# Reading a nanobody interface, edit by edit

The target is a bacterial ribbon-helix-helix domain-containing protein: MCEIYSGAEPELFELKTRSIRIDGVVTSVRLEAIFWQIIEEIAEDAELSVAVFLTRIYREVLARQGEVANFASLLRVACTTHLNQGQRLVLKPKMVVNAKSS

The starting binder is a 122-residue nanobody: QLQLVESGGGLVQPGGSLRLSCEASGFTSNNNRMGWYRQAPGKQRELVAFIYRLKSIKYADSVKGRFTISRDNAKNTVYLQMNSLRPEDTAIYYCATKELPPNLDPPDIFYWGKGTPVTVSS

The site has two parts. A helical face presents the target's Gln37 and its acidic Glu40, Glu41 and Glu44. Beside it, a strand runs from Lys16 to Arg21, near the hydrophobic Trp36 and Val50. Residues are numbered sequentially along each chain, not by an antibody scheme.

All structures and binding effects here are model predictions, so experiments might show something different. Each design is compared with the parent sequence, meaning the best one so far.

## The helical face and the neighbouring strand

Problem: Determine whether changing binder Asn32 to Ile retains, exceeds or falls short of the parent sequence's predicted binding.

Solution: It falls short. Asn32, in CDR1, hydrogen-bonds to the target's Glu40 and the backbone of Gln37. Isoleucine's side chain can do neither, a plausible cause, although this design has no reliable modelled complex.

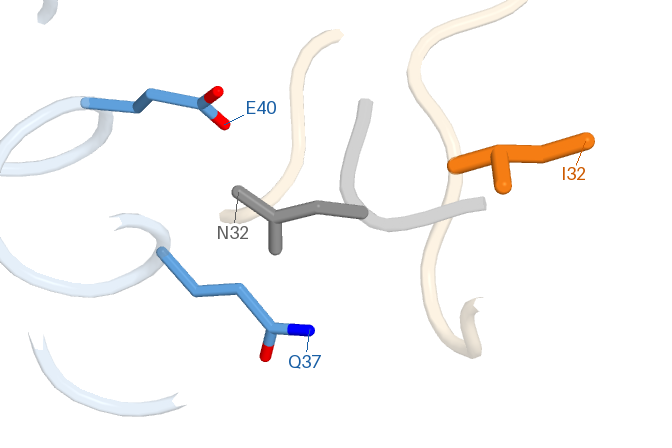
Asn32 to Ile beside target Gln37 and Glu40, with the old side chain gray, the new one orange and target residues blue. Dashes in these pictures mark polar contacts in a single prediction; the text goes by what most predictions agree on, which may be fewer bonds.

Problem: Were the binder to carry Ser56 to Arg, how would it fare?

Solution: Likely worse than the parent sequence. Ser56, in CDR2, rests against target Glu41 and hydrogen-bonds to Asp45. Arginine's charge suits these acids, but it may be too bulky here; its placement is uncertain.

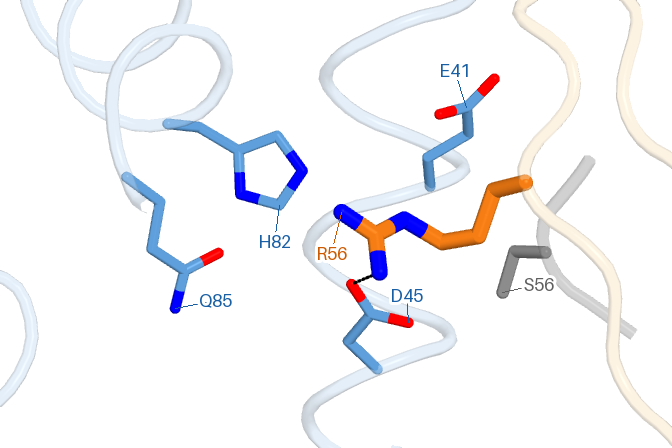
Ser56 to Arg near target Glu41, Asp45, His82 and Gln85.

Problem: Do Ser29 to Ile and Pro102 to Tyr together enhance predicted affinity?

Solution: No, they diminish it. Ser29 only grazes the target, while Pro102, in CDR3, pairs backbone to backbone with target Ser19. Proline may hold the loop in shape, but with two edits and no trustworthy structure, neither can be blamed.

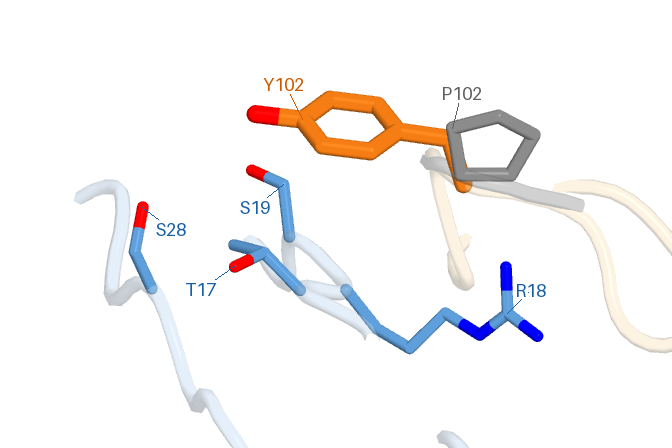
Pro102 to Tyr near target Thr17, Arg18, Ser19 and Ser28.

Problem: Does Tyr52 to Gly match, exceed or trail the parent sequence's modelled binding?

Solution: It exceeds it, and the edit is kept. Tyr52, in CDR2, lies against target Glu40, Glu41 and Glu44, whereas glycine makes no lasting contact. Removing the ring may give other residues room: binder Arg33 now meets target Glu40, and binder Ser29 and Asn30 hydrogen-bond to target Lys16 and Arg18, respectively. In exchange, Asn32 loses its bond to the target's Gln37 backbone, and Arg53 its salt bridge to target Glu9.

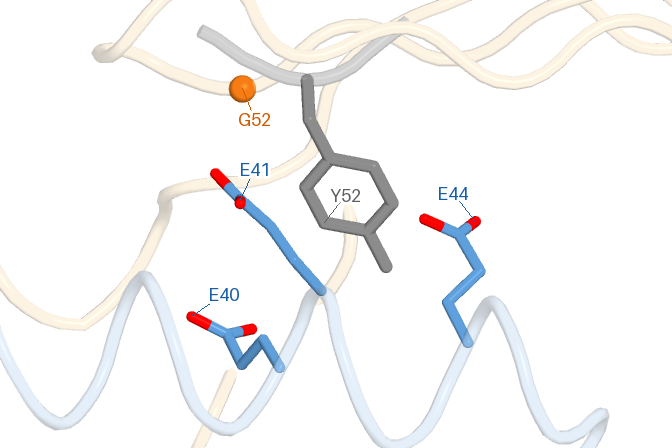
Tyr52 to Gly opposite target Glu40, Glu41 and Glu44.

## CDR3 and the loops beside it

Problem: How would the binder fare with Lys98 to Glu?

Solution: Likely far worse. Lys98, in CDR3, lightly touches target Glu44. The new arrangement is unresolved, but repulsion between two acids is a reasonable explanation.

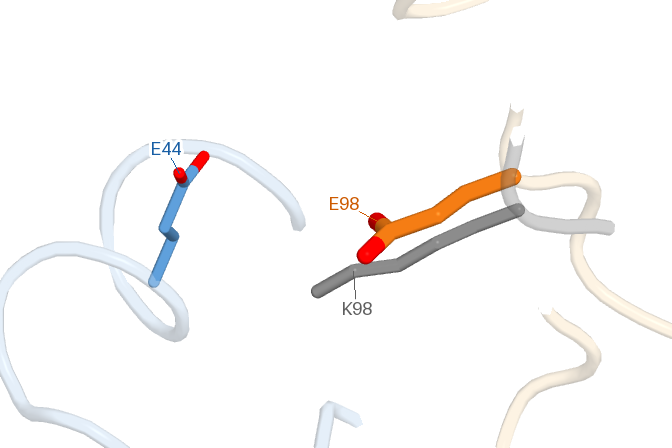
Lys98 to Glu near target Glu44.

Problem: Does Asn103 to Leu raise predicted affinity over the parent sequence?

Solution: No, it drops sharply. Asn103 only brushes target Ser19, and the leucine design cannot be placed with confidence. So faint a contact does not explain the loss.

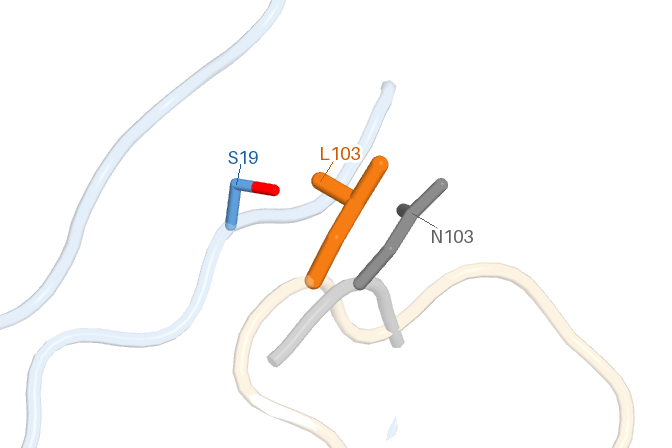
Asn103 to Leu near target Ser19, with the variant laid onto the earlier design's pose.

Problem: Determine whether Arg53 to Phe keeps, improves or weakens computed binding.

Solution: It weakens it. Arg53, in CDR2, leans on target Gln37, while phenylalanine contacts Glu9 and Leu12 instead. Binder Asn31 gains a backbone hydrogen bond to target Gln37, but Asn30 loses its bond to target Arg18, apparently a poor trade.

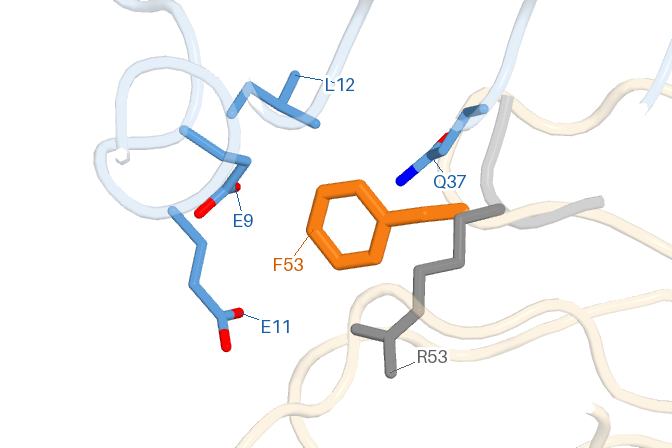
Arg53 to Phe among target Glu9, Glu11, Leu12 and Gln37.

Problem: Were the binder to carry Asn32 to Asp and Pro102 to Ala, how would it compare?

Solution: Likely worse. Asp32 stays against target Gln37 but loses the hydrogen bond to Glu40, as expected when an acid replaces a donor. Ala102 preserves the backbone pairing with target Ser19. This points toward position 32, though a looser CDR3 could also contribute.

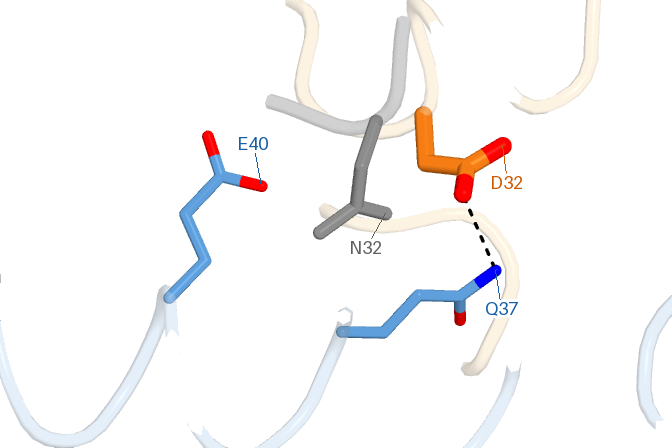
Asn32 to Asp beside target Gln37 and Glu40.

Problem: Does Pro101 to Lys enhance expected affinity?

Solution: No, it is greatly diminished. Pro101's backbone hydrogen-bonds to target Arg18. Lysine might relax CDR3 or repel that arginine, but there is no dependable structure to check either idea.

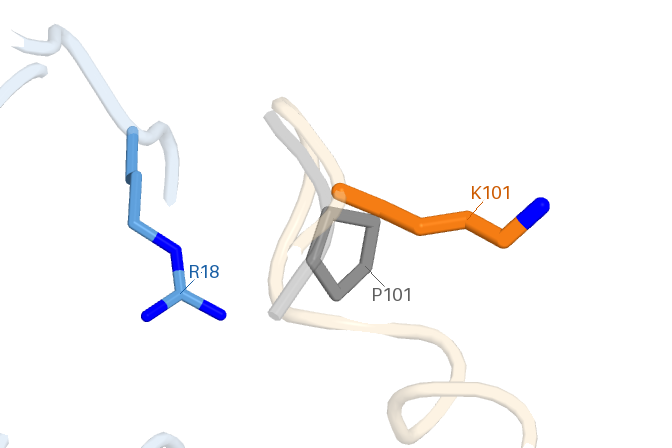
Pro101 to Lys beside target Arg18.

## CDR1 at the basic patch, CDR2 at the acidic one

Problem: Does Asn30 to Asp retain, exceed or fall short of the parent sequence's predicted binding?

Solution: It exceeds it, and Asp30 is carried forward. A hydrogen bond from this CDR1 position to target Arg18 gives way to salt bridges with both Lys16 and Arg18. Charge complementarity probably explains the gain. Binder Leu54 also settles against target Ile38.

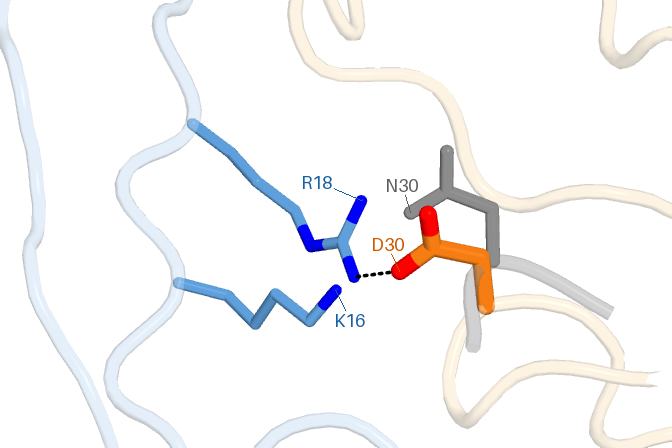
Asn30 to Asp facing target Lys16 and Arg18.

Problem: How would a design with Gly52 to Tyr and Lys55 to Gly fare?

Solution: Likely far worse. Neither original residue has a persistent target contact. The restored tyrosine covers the three target glutamates and hydrogen-bonds to Glu44, which also gains a salt bridge from binder Lys58. Gly55 skims target Glu41. These added contacts do not account for the decline, and this design alone cannot separate the edits.

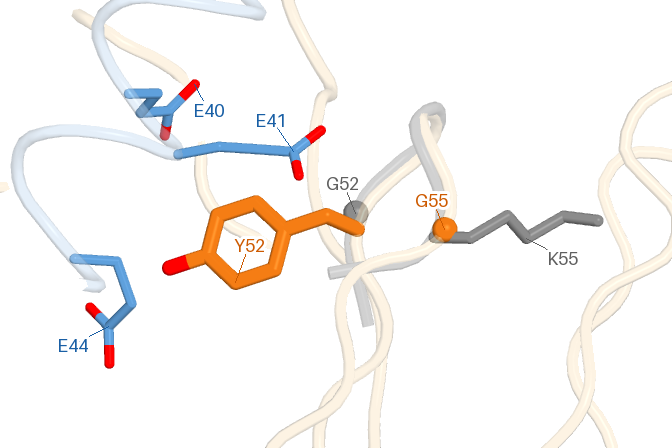
Gly52 to Tyr and Lys55 to Gly near target Glu40, Glu41 and Glu44.

Problem: Does Lys55 to Gly alone improve modelled affinity?

Solution: No, it falls steeply. Gly55 makes only slight contact with target Glu41, but the binder shifts. Despite new salt bridges to target Glu40 and Arg21, Asp30 loses both of its own, and Asn32 no longer rests on target Gln37. Those losses may be decisive. The previous result therefore cannot be pinned on tyrosine.

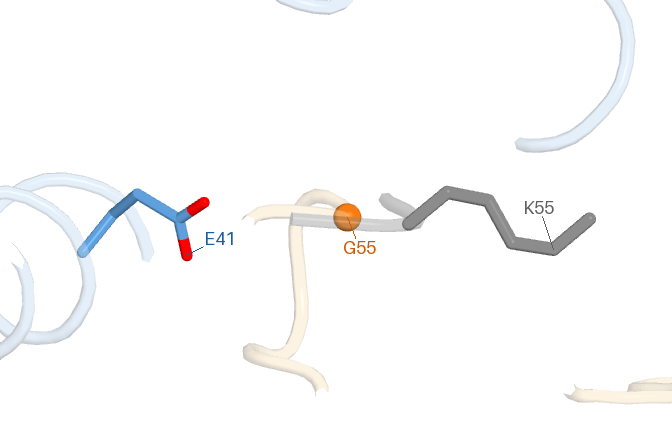
Lys55 to Gly near target Glu41, with the old binder laid onto the new pose.

## The strand, the hydrophobic patch and the rim

Problem: Determine how Ser29 to Ala with Leu104 to His compares with the parent sequence.

Solution: Its predicted binding falls far short. Ser29 makes only glancing contacts, but Leu104 nestles against target Arg18, Trp36 and Val50 while its backbone pairs with Ser19. Polar histidine may suit that greasy patch poorly, though the new geometry is uncertain and neither edit is tested alone.

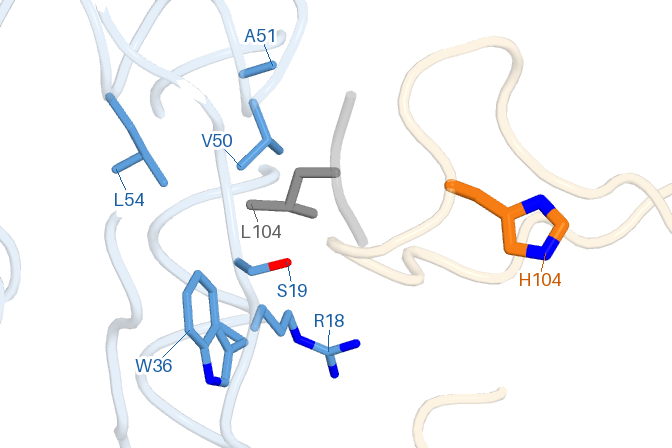
Leu104 to His near target Arg18, Ser19, Trp36 and Val50, with the variant laid onto the earlier design's pose.

Problem: Were the binder to carry Asn103 to Asp and Pro106 to Ala, how would it fare?

Solution: Likely better, and both CDR3 edits join the parent sequence. Position 103 still just grazes target Ser19, position 106 still has no stable contact, and binder Leu100 loses its packing against target Trp36. The contacts leave this gain unexplained.

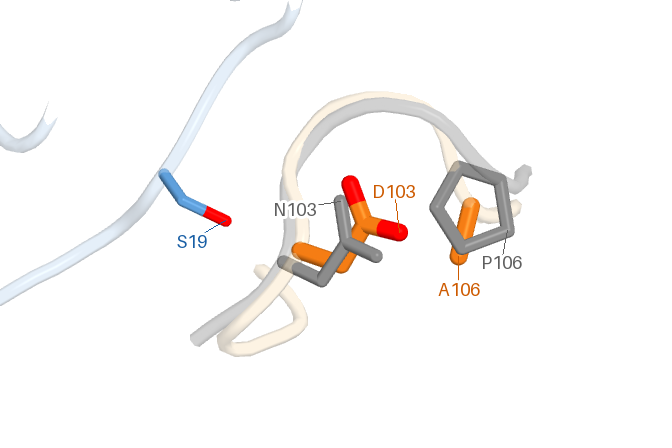
Asn103 to Asp and Pro106 to Ala, shown with target Ser19.

Problem: On this parent sequence, does Lys55 to Gly enhance predicted affinity?

Solution: Yes, and it is kept. Where lysine only brushes target Glu41, glycine's backbone hydrogen-bonds to it, and binder Arg33 gains a salt bridge to target Glu40. The same edit fares badly without Asp103 and Ala106, which suggests that glycine's flexibility pays off only when CDR3 supports the right seating.

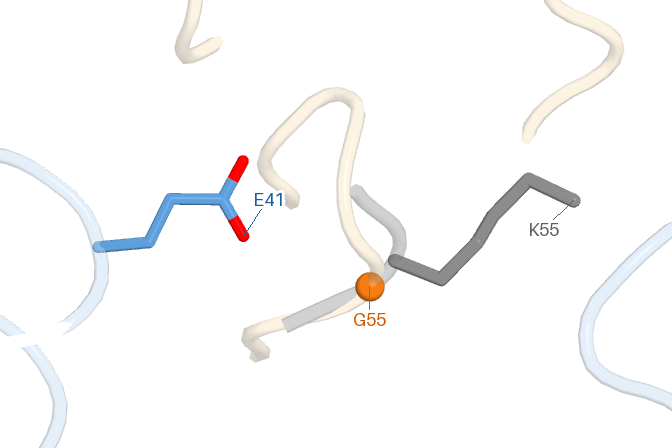
Lys55 to Gly beside target Glu41.

Problem: Do Leu104 to Gly and Asp105 to Asn preserve, raise or lower computed binding?

Solution: They lower it greatly. The bonds to the backbones of target Ser19 and Arg21 survive, but leucine's packing against Arg18, Ile20, Trp36 and Val50 vanishes. The binder moves, gaining salt bridges on the helix while Asp30 loses its bridge to target Lys16. A missing hydrophobic anchor is the likely cause, though Asn105 may share the blame.

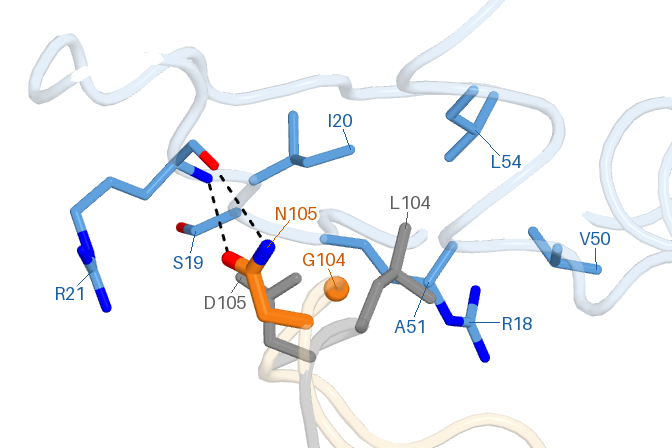
Leu104 to Gly and Asp105 to Asn near target Arg18, Ser19, Ile20, Arg21 and Val50.

Problem: How would the binder fare with Asn31 to Ser?

Solution: Likely far worse. Neither residue holds a steady contact with the target, but neighbouring Asn32 loses its hold on target Gln37 and its hydrogen bond to Glu40. New contacts from binder Arg53 and Pro101 apparently fail to compensate. Asn31 may act indirectly, by shaping CDR1.

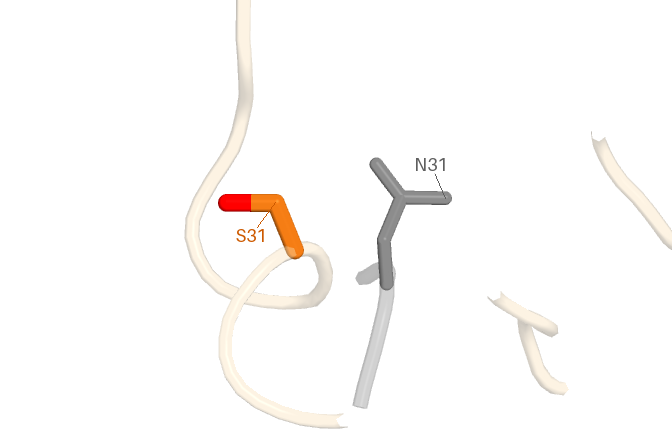
Asn31 to Ser, with no target residue close enough to be drawn.

## What this target wants

The best design carries Asn30 to Asp, Tyr52 to Gly, Lys55 to Gly, Asn103 to Asp and Pro106 to Ala. It is predicted to bind far better than the start, with a confidently modelled interface.

Its sequence is: QLQLVESGGGLVQPGGSLRLSCEASGFTSDNNRMGWYRQAPGKQRELVAFIGRLGSIKYADSVKGRFTISRDNAKNTVYLQMNSLRPEDTAIYYCATKELPPDLDAPDIFYWGKGTPVTVSS

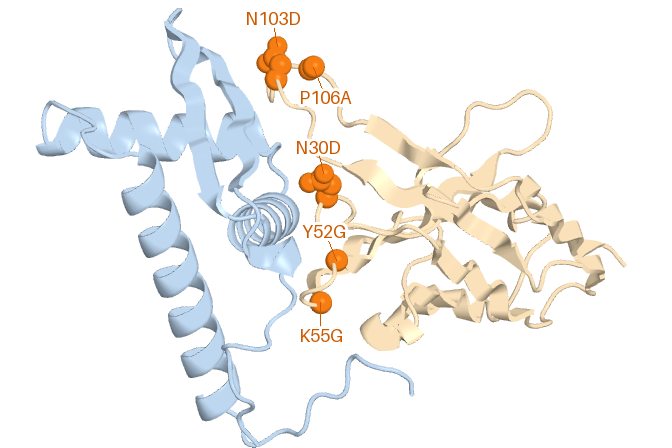
The final complex, with the target pale blue, the binder pale orange and side chains that differ from the start as orange spheres.

The predictions favor matching charge locally: binder Asp30 against target Lys16 and Arg18, and binder Arg33 against target Glu40 and Glu44. The helix also wants hydrogen-bond donors. Binder Asn32 reaches target Gln37, Glu40 and Glu41, while the backbone of binder residues 53 to 56 and the small Ser56 side chain gather around Glu41. Glycine is favored over tyrosine at binder position 52, and over lysine at 55 only alongside Asp103 and Ala106.

Along the strand, the predictions favor backbone pairing from binder Pro102 and Leu104 to target Ser19, a bond from Asp105 to the target's Arg21 backbone, and hydrophobic leucines at binder positions 100 and 104. They argue against an acid at binder position 98, arginine at 56, phenylalanine at 53, leucine at 103, lysine at 101 and losing the donor at 32. Even Asn31, with no steady target contact, is favored over serine.